How does a small protein grip a surface where greasy and aromatic side chains lie among lysines, an arginine and a glutamate? It has to cover the nonpolar patches without stranding the charges. That is the problem this site on the PH domain of Schizosaccharomyces pombe opy1 poses to a nanobody.

The target: RVLKSGWLIKKGHATSTKKQLWAVLRRDQLSFYKDEKEYKTKFIFPTQDISAVAYYKEKSPKTFFLYLNEKIIRLIATSNEDAEEWVHVLRSTTG

The starting nanobody: EVQLVESGGGLVQPGGSLRLSCAASGGTYSDSVTGWFRQAPGKEREFVAAILLSSGVTAYADSVKGRFTISADNSKNTAYLQMNSLKPEDTAVYYCAKENSYWELDWGQGTLVTVSS

The two are predicted to dock like this:
Amino acid sequence: RVLKSGWLIKKGHATSTKKQLWAVLRRDQLSFYKDEKEYKTKFIFPTQDISAVAYYKEKSPKTFFLYLNEKIIRLIATSNEDAEEWVHVLRSTTG
Amino acid sequence: EVQLVESGGGLVQPGGSLRLSCAASGGTYSDSVTGWFRQAPGKEREFVAAILLSSGVTAYADSVKGRFTISADNSKNTAYLQMNSLKPEDTAVYYCAKENSYWELDWGQGTLVTVSS
Repeated sequence: RVLKSGWLIKKGHATSTKKQLWAVLRRDQLSFYKDEKEYKTKFIFPTQDISAVAYYKEKSPKTFFLYLNEKIIRLIATSNEDAEEWVHVLRSTTG
Repeated sequence: EVQLVESGGGLVQPGGSLRLSCAASGGTYSDSVTGWFRQAPGKEREFVAAILLSSGVTAYADSVKGRFTISADNSKNTAYLQMNSLKPEDTAVYYCAKENSYWELDWGQGTLVTVSS
């Protein structure tokens, strides 16, 4: 069951500019696809691996951070409101 | 290429304190994150704390909130982890990590913290 899906820009890839990915959050995983057809998975992270979700609206608008076991993932939402919704649902899911 | 050197690890009794330092040399990016991770024997590496260098805003794993404090001195390219109220389960090798120009993490070699009576 999908808890939230939508476009996010993921920073931190070697292949040049930031890439917009279709993100899909389920209870047990956060998945990133090339597009909303979800045919090709780019990344999957188990939600249990997400140690903290941080959002610094006043310092970094639209941008939130996922802190995992060996990764820091920086994600840019389409708006501050969208970022707040992502952060809310991620915190509720990761606990 | 950024090189990271951790220091400050050691043996301490339960309830004690230690302060870890992470000195960075090489390029530093104003909006990068510096963080601390740890790996206990037989376990996977886990996130401990992070600081966004441009703003000073911090994040912590739930297991260390209220006990650990991360800070940074940008003029010295050094991040610190103040660890208070240490418990045996905090025993681990602590690694400093810093975002590079590809937004991947560069890692230090680690510093051992042992909490034992």

Every structure and binding effect described here is a computational prediction, not a measurement. Residues are numbered sequentially along each chain, without an antibody numbering scheme. Each variant is built on and compared with the incumbent, the best design so far.

Q: What happens with tyrosine in place of Ser55, in the nanobody's CDR2?

A: The modelled interface deteriorates sharply. Serine rests against the target's Lys59, whereas the tyrosine variant cannot be placed reliably. A large ring may not fit beside that target loop.

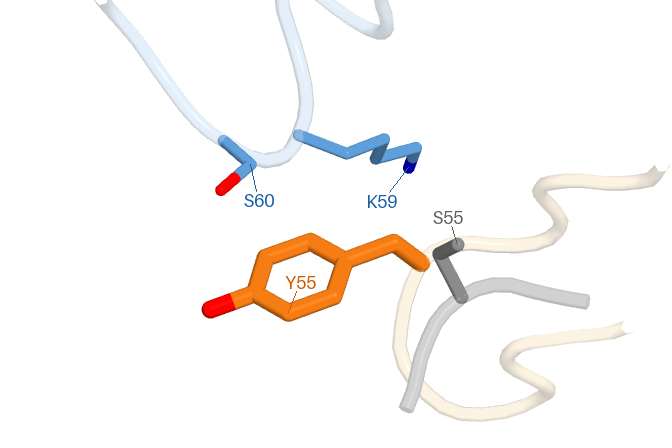
Tyrosine in place of Ser55, laid onto the earlier design's pose near target Lys59 and Ser60, with the old side chain gray, the new one orange and target residues blue. Only one of the repeated predictions is pictured each time, with dashes for its possible hydrogen bonds; some don't hold up in repeat predictions, and the text doesn't count them.

Q: And phenylalanine in place of Leu105, in CDR3?

A: This is a far poorer predicted binder. Leucine lies against target Lys71 and Ile72, and with phenylalanine no dependable complex emerges. Both are hydrophobic, so the ring's bulk is the likelier trouble.

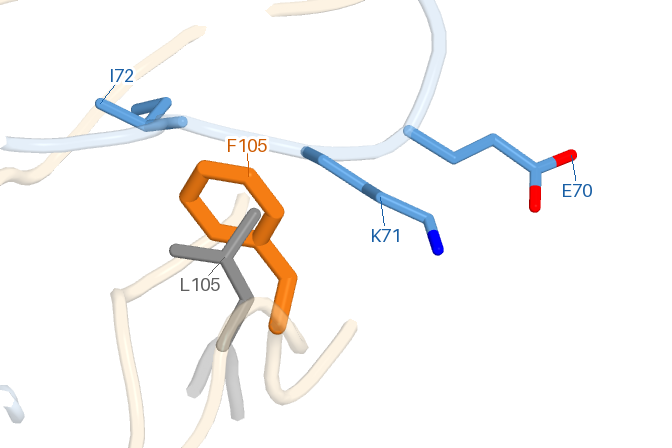
Phenylalanine in place of Leu105, with target Glu70, Lys71 and Ile72.

Q: What about tryptophan in place of Asp31 in CDR1, with isoleucine in place of Val57 in CDR2?

A: The predicted effect is strongly negative. Asp31 makes a salt bridge and a backbone hydrogen bond to target Arg74, and Val57 meets target Tyr56. Tryptophan cannot supply that charge, but the variant's placement is uncertain and either substitution could be responsible.

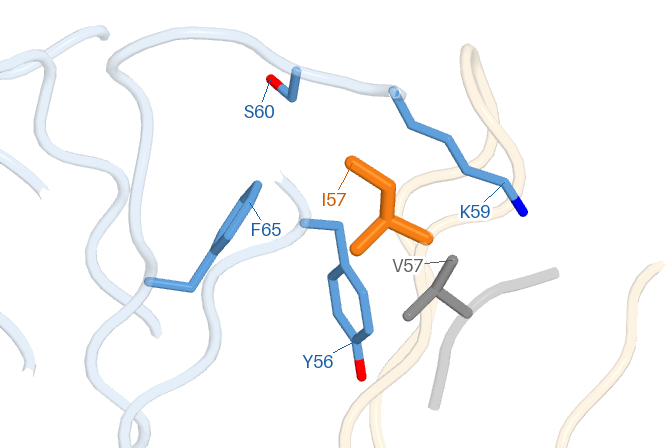
Isoleucine in place of Val57, with target Tyr56, Lys59, Ser60 and Phe65.

Q: Suppose CDR2 has glycine in place of Ser55?

A: The modelled interface improves, and this variant becomes the incumbent. Glycine only grazes target Lys59, so added contact is not the explanation. Its backbone freedom may let the loop turn more comfortably.

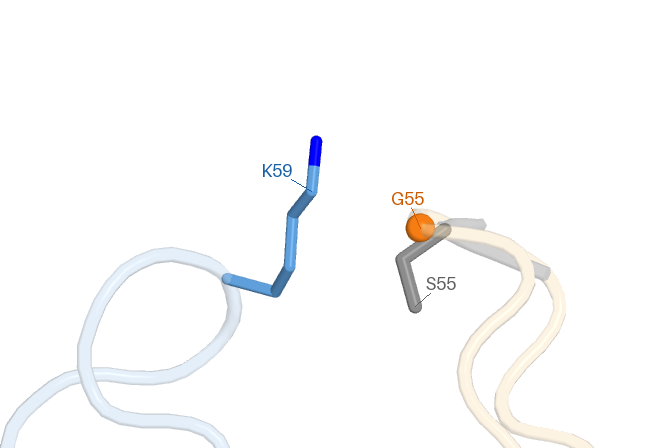
Glycine in place of Ser55, with target Lys59.

Q: How does aspartate in place of Gly55 fare?

A: It is expected to reduce affinity, so glycine stays. Aspartate sits closer against target Lys59 and hydrogen-bonds to target Ser60, which leaves the outcome unexplained by contacts. Perhaps a carboxylate held so near the backbone costs more than it earns.

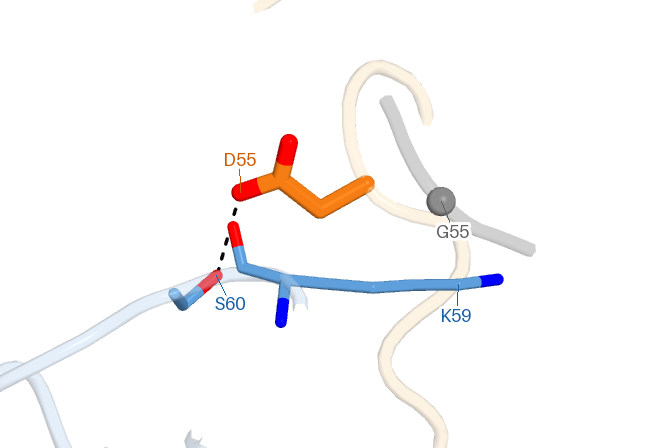
Aspartate in place of Gly55, with target Lys59 and Ser60.

Q: What follows from leucine in place of Tyr29 in CDR1 and aspartate in place of Ala59 in CDR2?

A: The pair is predicted to be very damaging. Tyr29 touches target His13 and Ala59 touches target Tyr67, but the variant finds no credible position. Losing a ring or pressing a charge against an aromatic patch could each contribute.

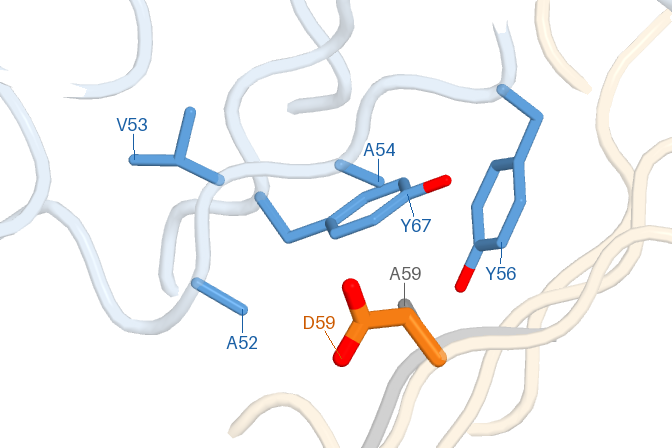
Aspartate in place of Ala59, with target Ala52, Ala54, Tyr56 and Tyr67.

Q: What does proline in place of Leu105 do in CDR3?

A: It gives a better predicted binder and is carried forward. Proline keeps the contact with target Ile72 and gives up Lys71. Elsewhere, the nanobody's Glu44 gains a hydrogen bond to target Asn69, its Glu99 settles against target Arg74, and its Tyr102 backbone bonds to target Lys10. The compact, rigid ring may shape CDR3 to suit the site.

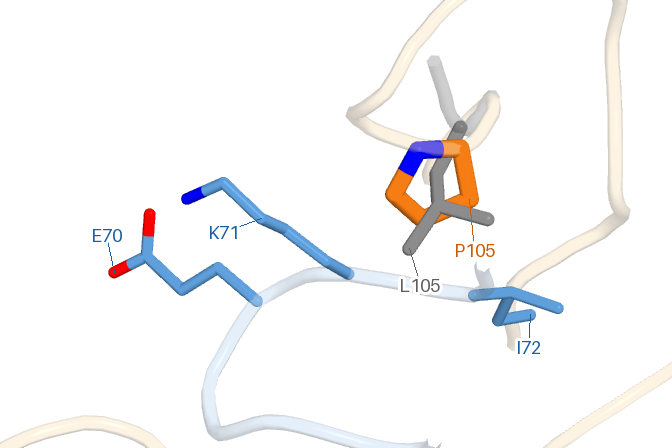
Proline in place of Leu105, with target Glu70, Lys71 and Ile72.

Q: And phenylalanine in place of Ser101, also in CDR3?

A: It is predicted to be tolerated, with no clear gain, so the incumbent stands. Serine lies against target Gly12, while phenylalanine reaches target Thr17 and makes a backbone hydrogen bond to target Lys10. There seems to be room for a ring, but little reward.

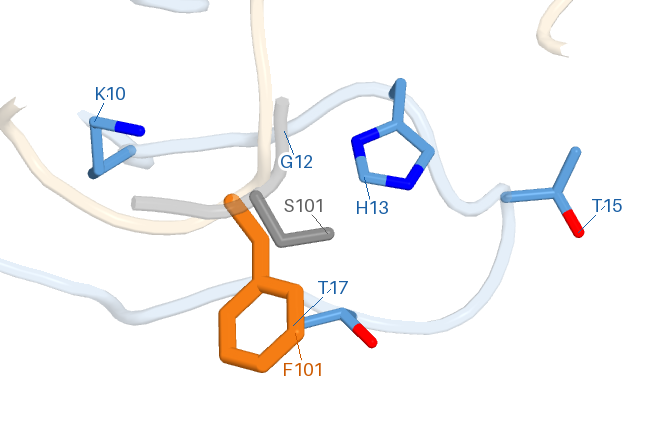
Phenylalanine in place of Ser101, with target Lys10, Gly12, His13 and Thr17.

Q: What about glutamine in place of Asn100 with asparagine in place of Ser101, both in CDR3?

A: The modelled interface deteriorates greatly. Position 100 still only brushes the target, and Asn101 trades contact with target Gly12 for a backbone bond to Lys10. Target Glu70 loses its contact with the nanobody's Phe37, but also an unfavorable approach from the nanobody's Glu104. These shifts do not explain so large a loss.

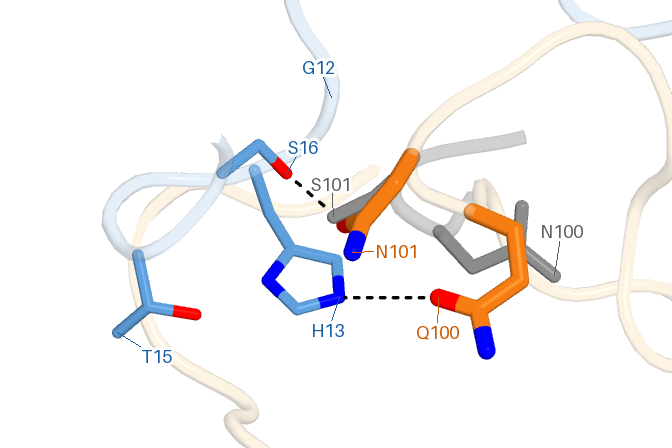
Glutamine in place of Asn100 and asparagine in place of Ser101, with target Gly12, His13, Thr15 and Ser16.

Q: Suppose we put glutamate in place of Ser32 in CDR1 and glutamine in place of Trp103 in CDR3?

A: Affinity is expected to fall steeply. In the incumbent, Trp103 nestles among target Lys10, Leu21, Phe32, Phe43, Phe45, Lys71 and Ile73, whereas glutamine merely skims Lys71. Position 32 stays peripheral. The nanobody's Asn100 gains a backbone bond with target Ile72, but the contacts that arrived with proline vanish. Emptying a largely hydrophobic pocket is the probable cost, though the pairing prevents certainty.

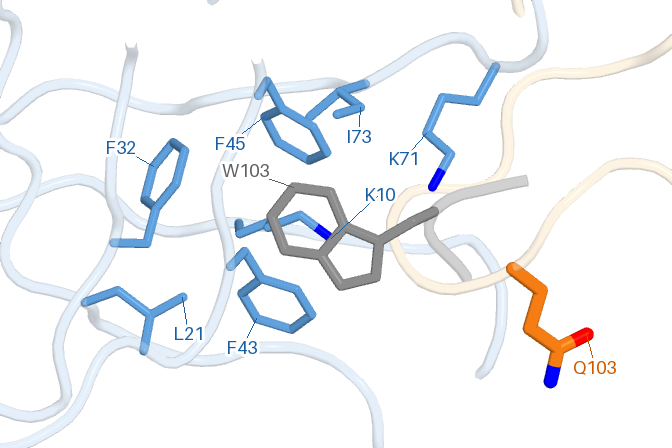
Glutamine in place of Trp103, with target Leu21, Phe32, Phe43, Phe45 and Ile73.

Q: How does CDR1 take phenylalanine in place of Tyr29 and asparagine in place of Gly35?

A: The predicted effect is heavily negative. Tyr29 meets target His13 and Gly35 lies just within reach of target Ile72, while the variant has no trustworthy placement. The lost hydroxyl or the added side chain could be the cause.

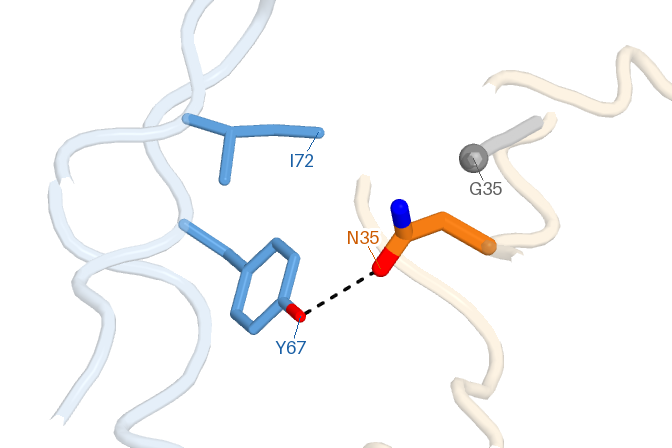
Asparagine in place of Gly35, with target Tyr67 and Ile72.

Q: What happens with tyrosine in place of Trp103 in CDR3?

A: This is a much poorer predicted binder, with no reliable complex. Tyrosine is aromatic, but smaller and tipped with a hydroxyl. The pocket around target Leu21, Phe32 and Phe43 appears to need tryptophan's broader double ring.

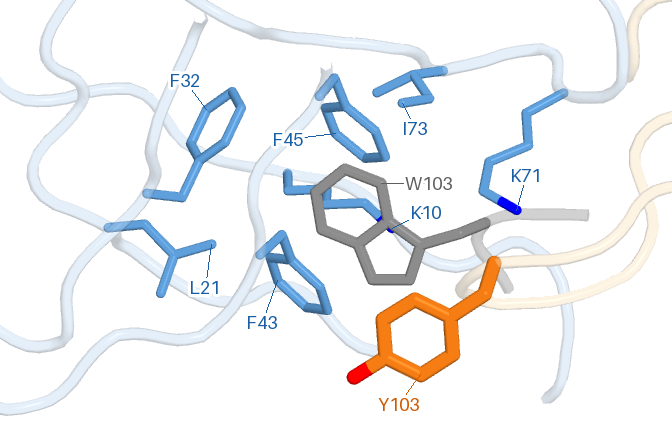
Tyrosine in place of Trp103, with target Leu21, Phe32, Phe43, Phe45 and Ile73.

Q: And alanine in place of Ser54 in CDR2, with aspartate in place of Ala97 in CDR3?

A: Together they are predicted to be severely damaging, and the docking becomes uncertain. Ser54 has no consistent partner, and Ala97 lightly touches target Ile72. A charge beside that hydrocarbon is a plausible but untested explanation.

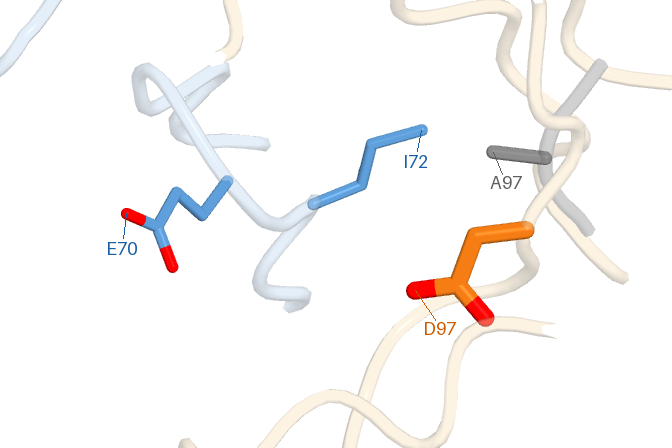
Aspartate in place of Ala97, with target Glu70 and Ile72.

Q: What about threonine in place of Asp31 in CDR1?

A: The modelled interface deteriorates drastically, leaving no convincing arrangement. In the incumbent, Asp31 bonds to target Arg74 through its backbone, which threonine could also do. The loss therefore suggests that aspartate's charge or shape matters near this basic patch.

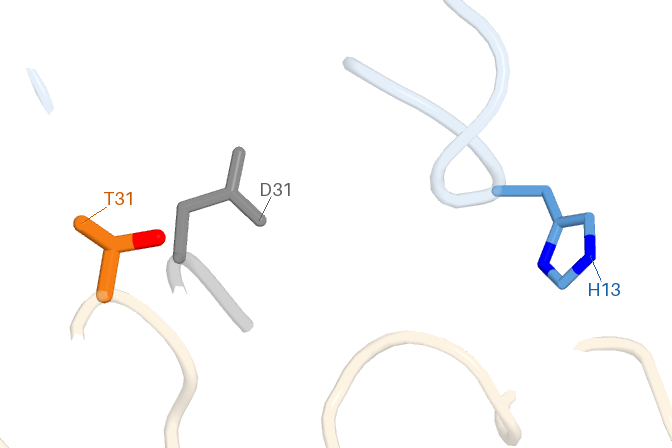
Threonine in place of Asp31, with target His13.

Q: What comes of phenylalanine in place of Tyr29 with leucine in place of Gly35, both in CDR1?

A: The pair is expected to reduce affinity greatly, and the contacts with target His13 and Ile72 can no longer be traced. Position 35 may lack room for a polar or a greasy side chain, but both variants also carry Phe29, so the cause stays open.

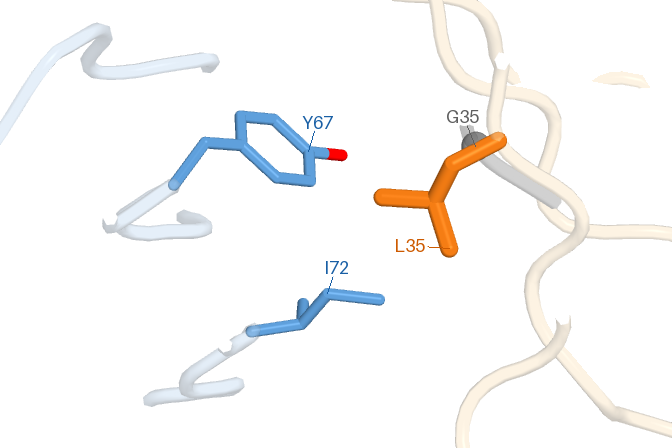
Leucine in place of Gly35, with target Tyr67 and Ile72.

Q: Suppose we combine histidine in place of Asp31 in CDR1 with arginine in place of Pro105 in CDR3?

A: The result is a far poorer predicted binder that cannot be positioned with confidence. It removes an acid near target Arg74 and puts a long, positive side chain where proline meets target Ile72. Either could be costly.

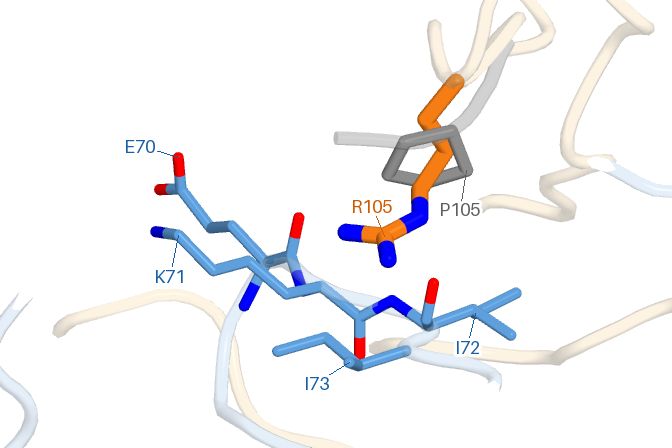
Arginine in place of Pro105, laid onto the earlier design's pose near target Glu70, Lys71, Ile72 and Ile73.

Q: How about glutamate in place of Gly55 in CDR2 and aspartate in place of Ser101 in CDR3?

A: The pair is predicted to be advantageous and joins the incumbent. Glu55 lies along target Lys59, which glycine only grazed. Asp101 exchanges contact with target Gly12 for a backbone bond to Lys10 and a hydrogen bond to the Ala14 backbone. Meanwhile, the nanobody's Trp103 loses target Phe45 and its Pro105 loses target Ile72. Acids may suit these lysine-bearing loops, with glutamate reaching farther than Asp55 could, but neither substitution can claim the gain alone.

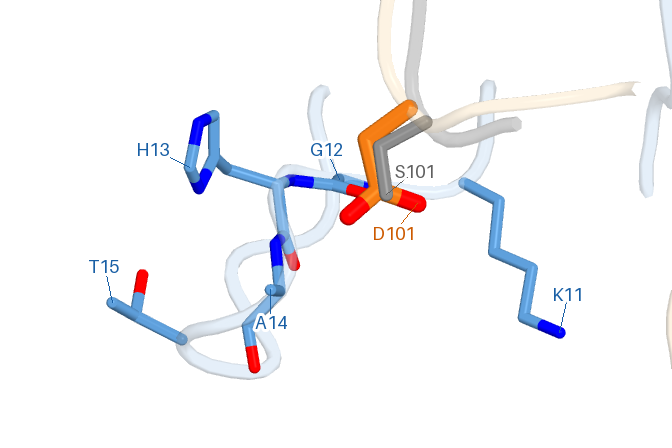
Aspartate in place of Ser101, with target Lys11, Gly12, His13 and Ala14.

Q: What does threonine in place of Asn100 do in CDR3?

A: The predicted effect is roughly neutral, so asparagine stays. It has no lasting target contact, and threonine only brushes target Lys10, Gly12 and His13. The nanobody's Trp103 regains target Phe45 and its Glu104 moves clear of target Glu70, without evident benefit.

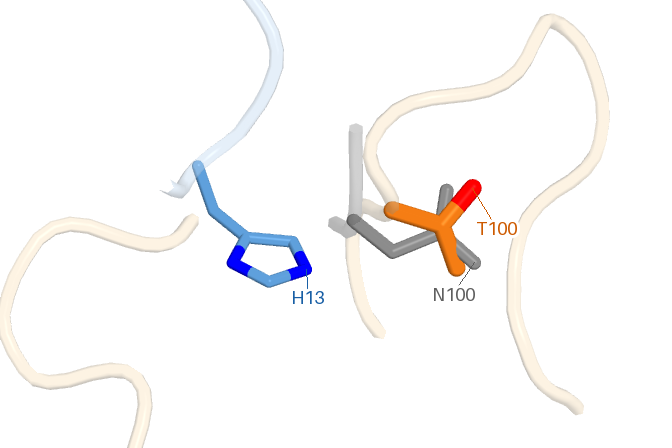
Threonine in place of Asn100, with target His13.

The best design overall carries glutamate in place of Ser55, aspartate in place of Ser101 and proline in place of Leu105. It is a far better predicted binder than the start, and its interface is modelled with confidence.

Its sequence: EVQLVESGGGLVQPGGSLRLSCAASGGTYSDSVTGWFRQAPGKEREFVAAILLSEGVTAYADSVKGRFTISADNSKNTAYLQMNSLKPEDTAVYYCAKENDYWEPDWGQGTLVTVSS

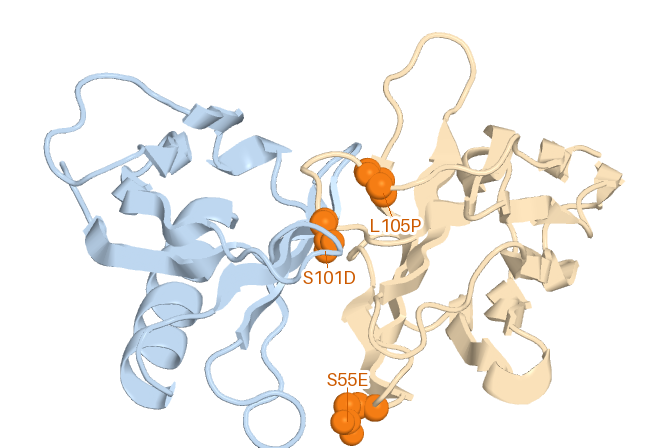
The whole final complex, with the target pale blue, the nanobody pale orange and the side chains that differ from the start as orange spheres.

What, then, does this target want? The predictions favor tryptophan at nanobody position 103, in the pocket formed by target Lys10, Leu21, Phe32, Phe43 and Ile73. They favor aspartate at 31, which finally pairs with target Lys11 and bonds to Arg74, and compact proline at 105. Glu55 and Asp101 are favored as a pair.

The best model also keeps the nanobody's Val33, Phe47, Ala50 and Ala59 against target Tyr67, with salt bridges from its Glu99 to target Arg74 and its Glu104 to target Lys71, though none of these positions was varied alone. The predictions argue against large rings at 55 or 105, aspartate at 55, a smaller side chain at 103 and loss of the acid at 31. Less certainly, they discourage charge at 59 or 97 and added bulk at 35.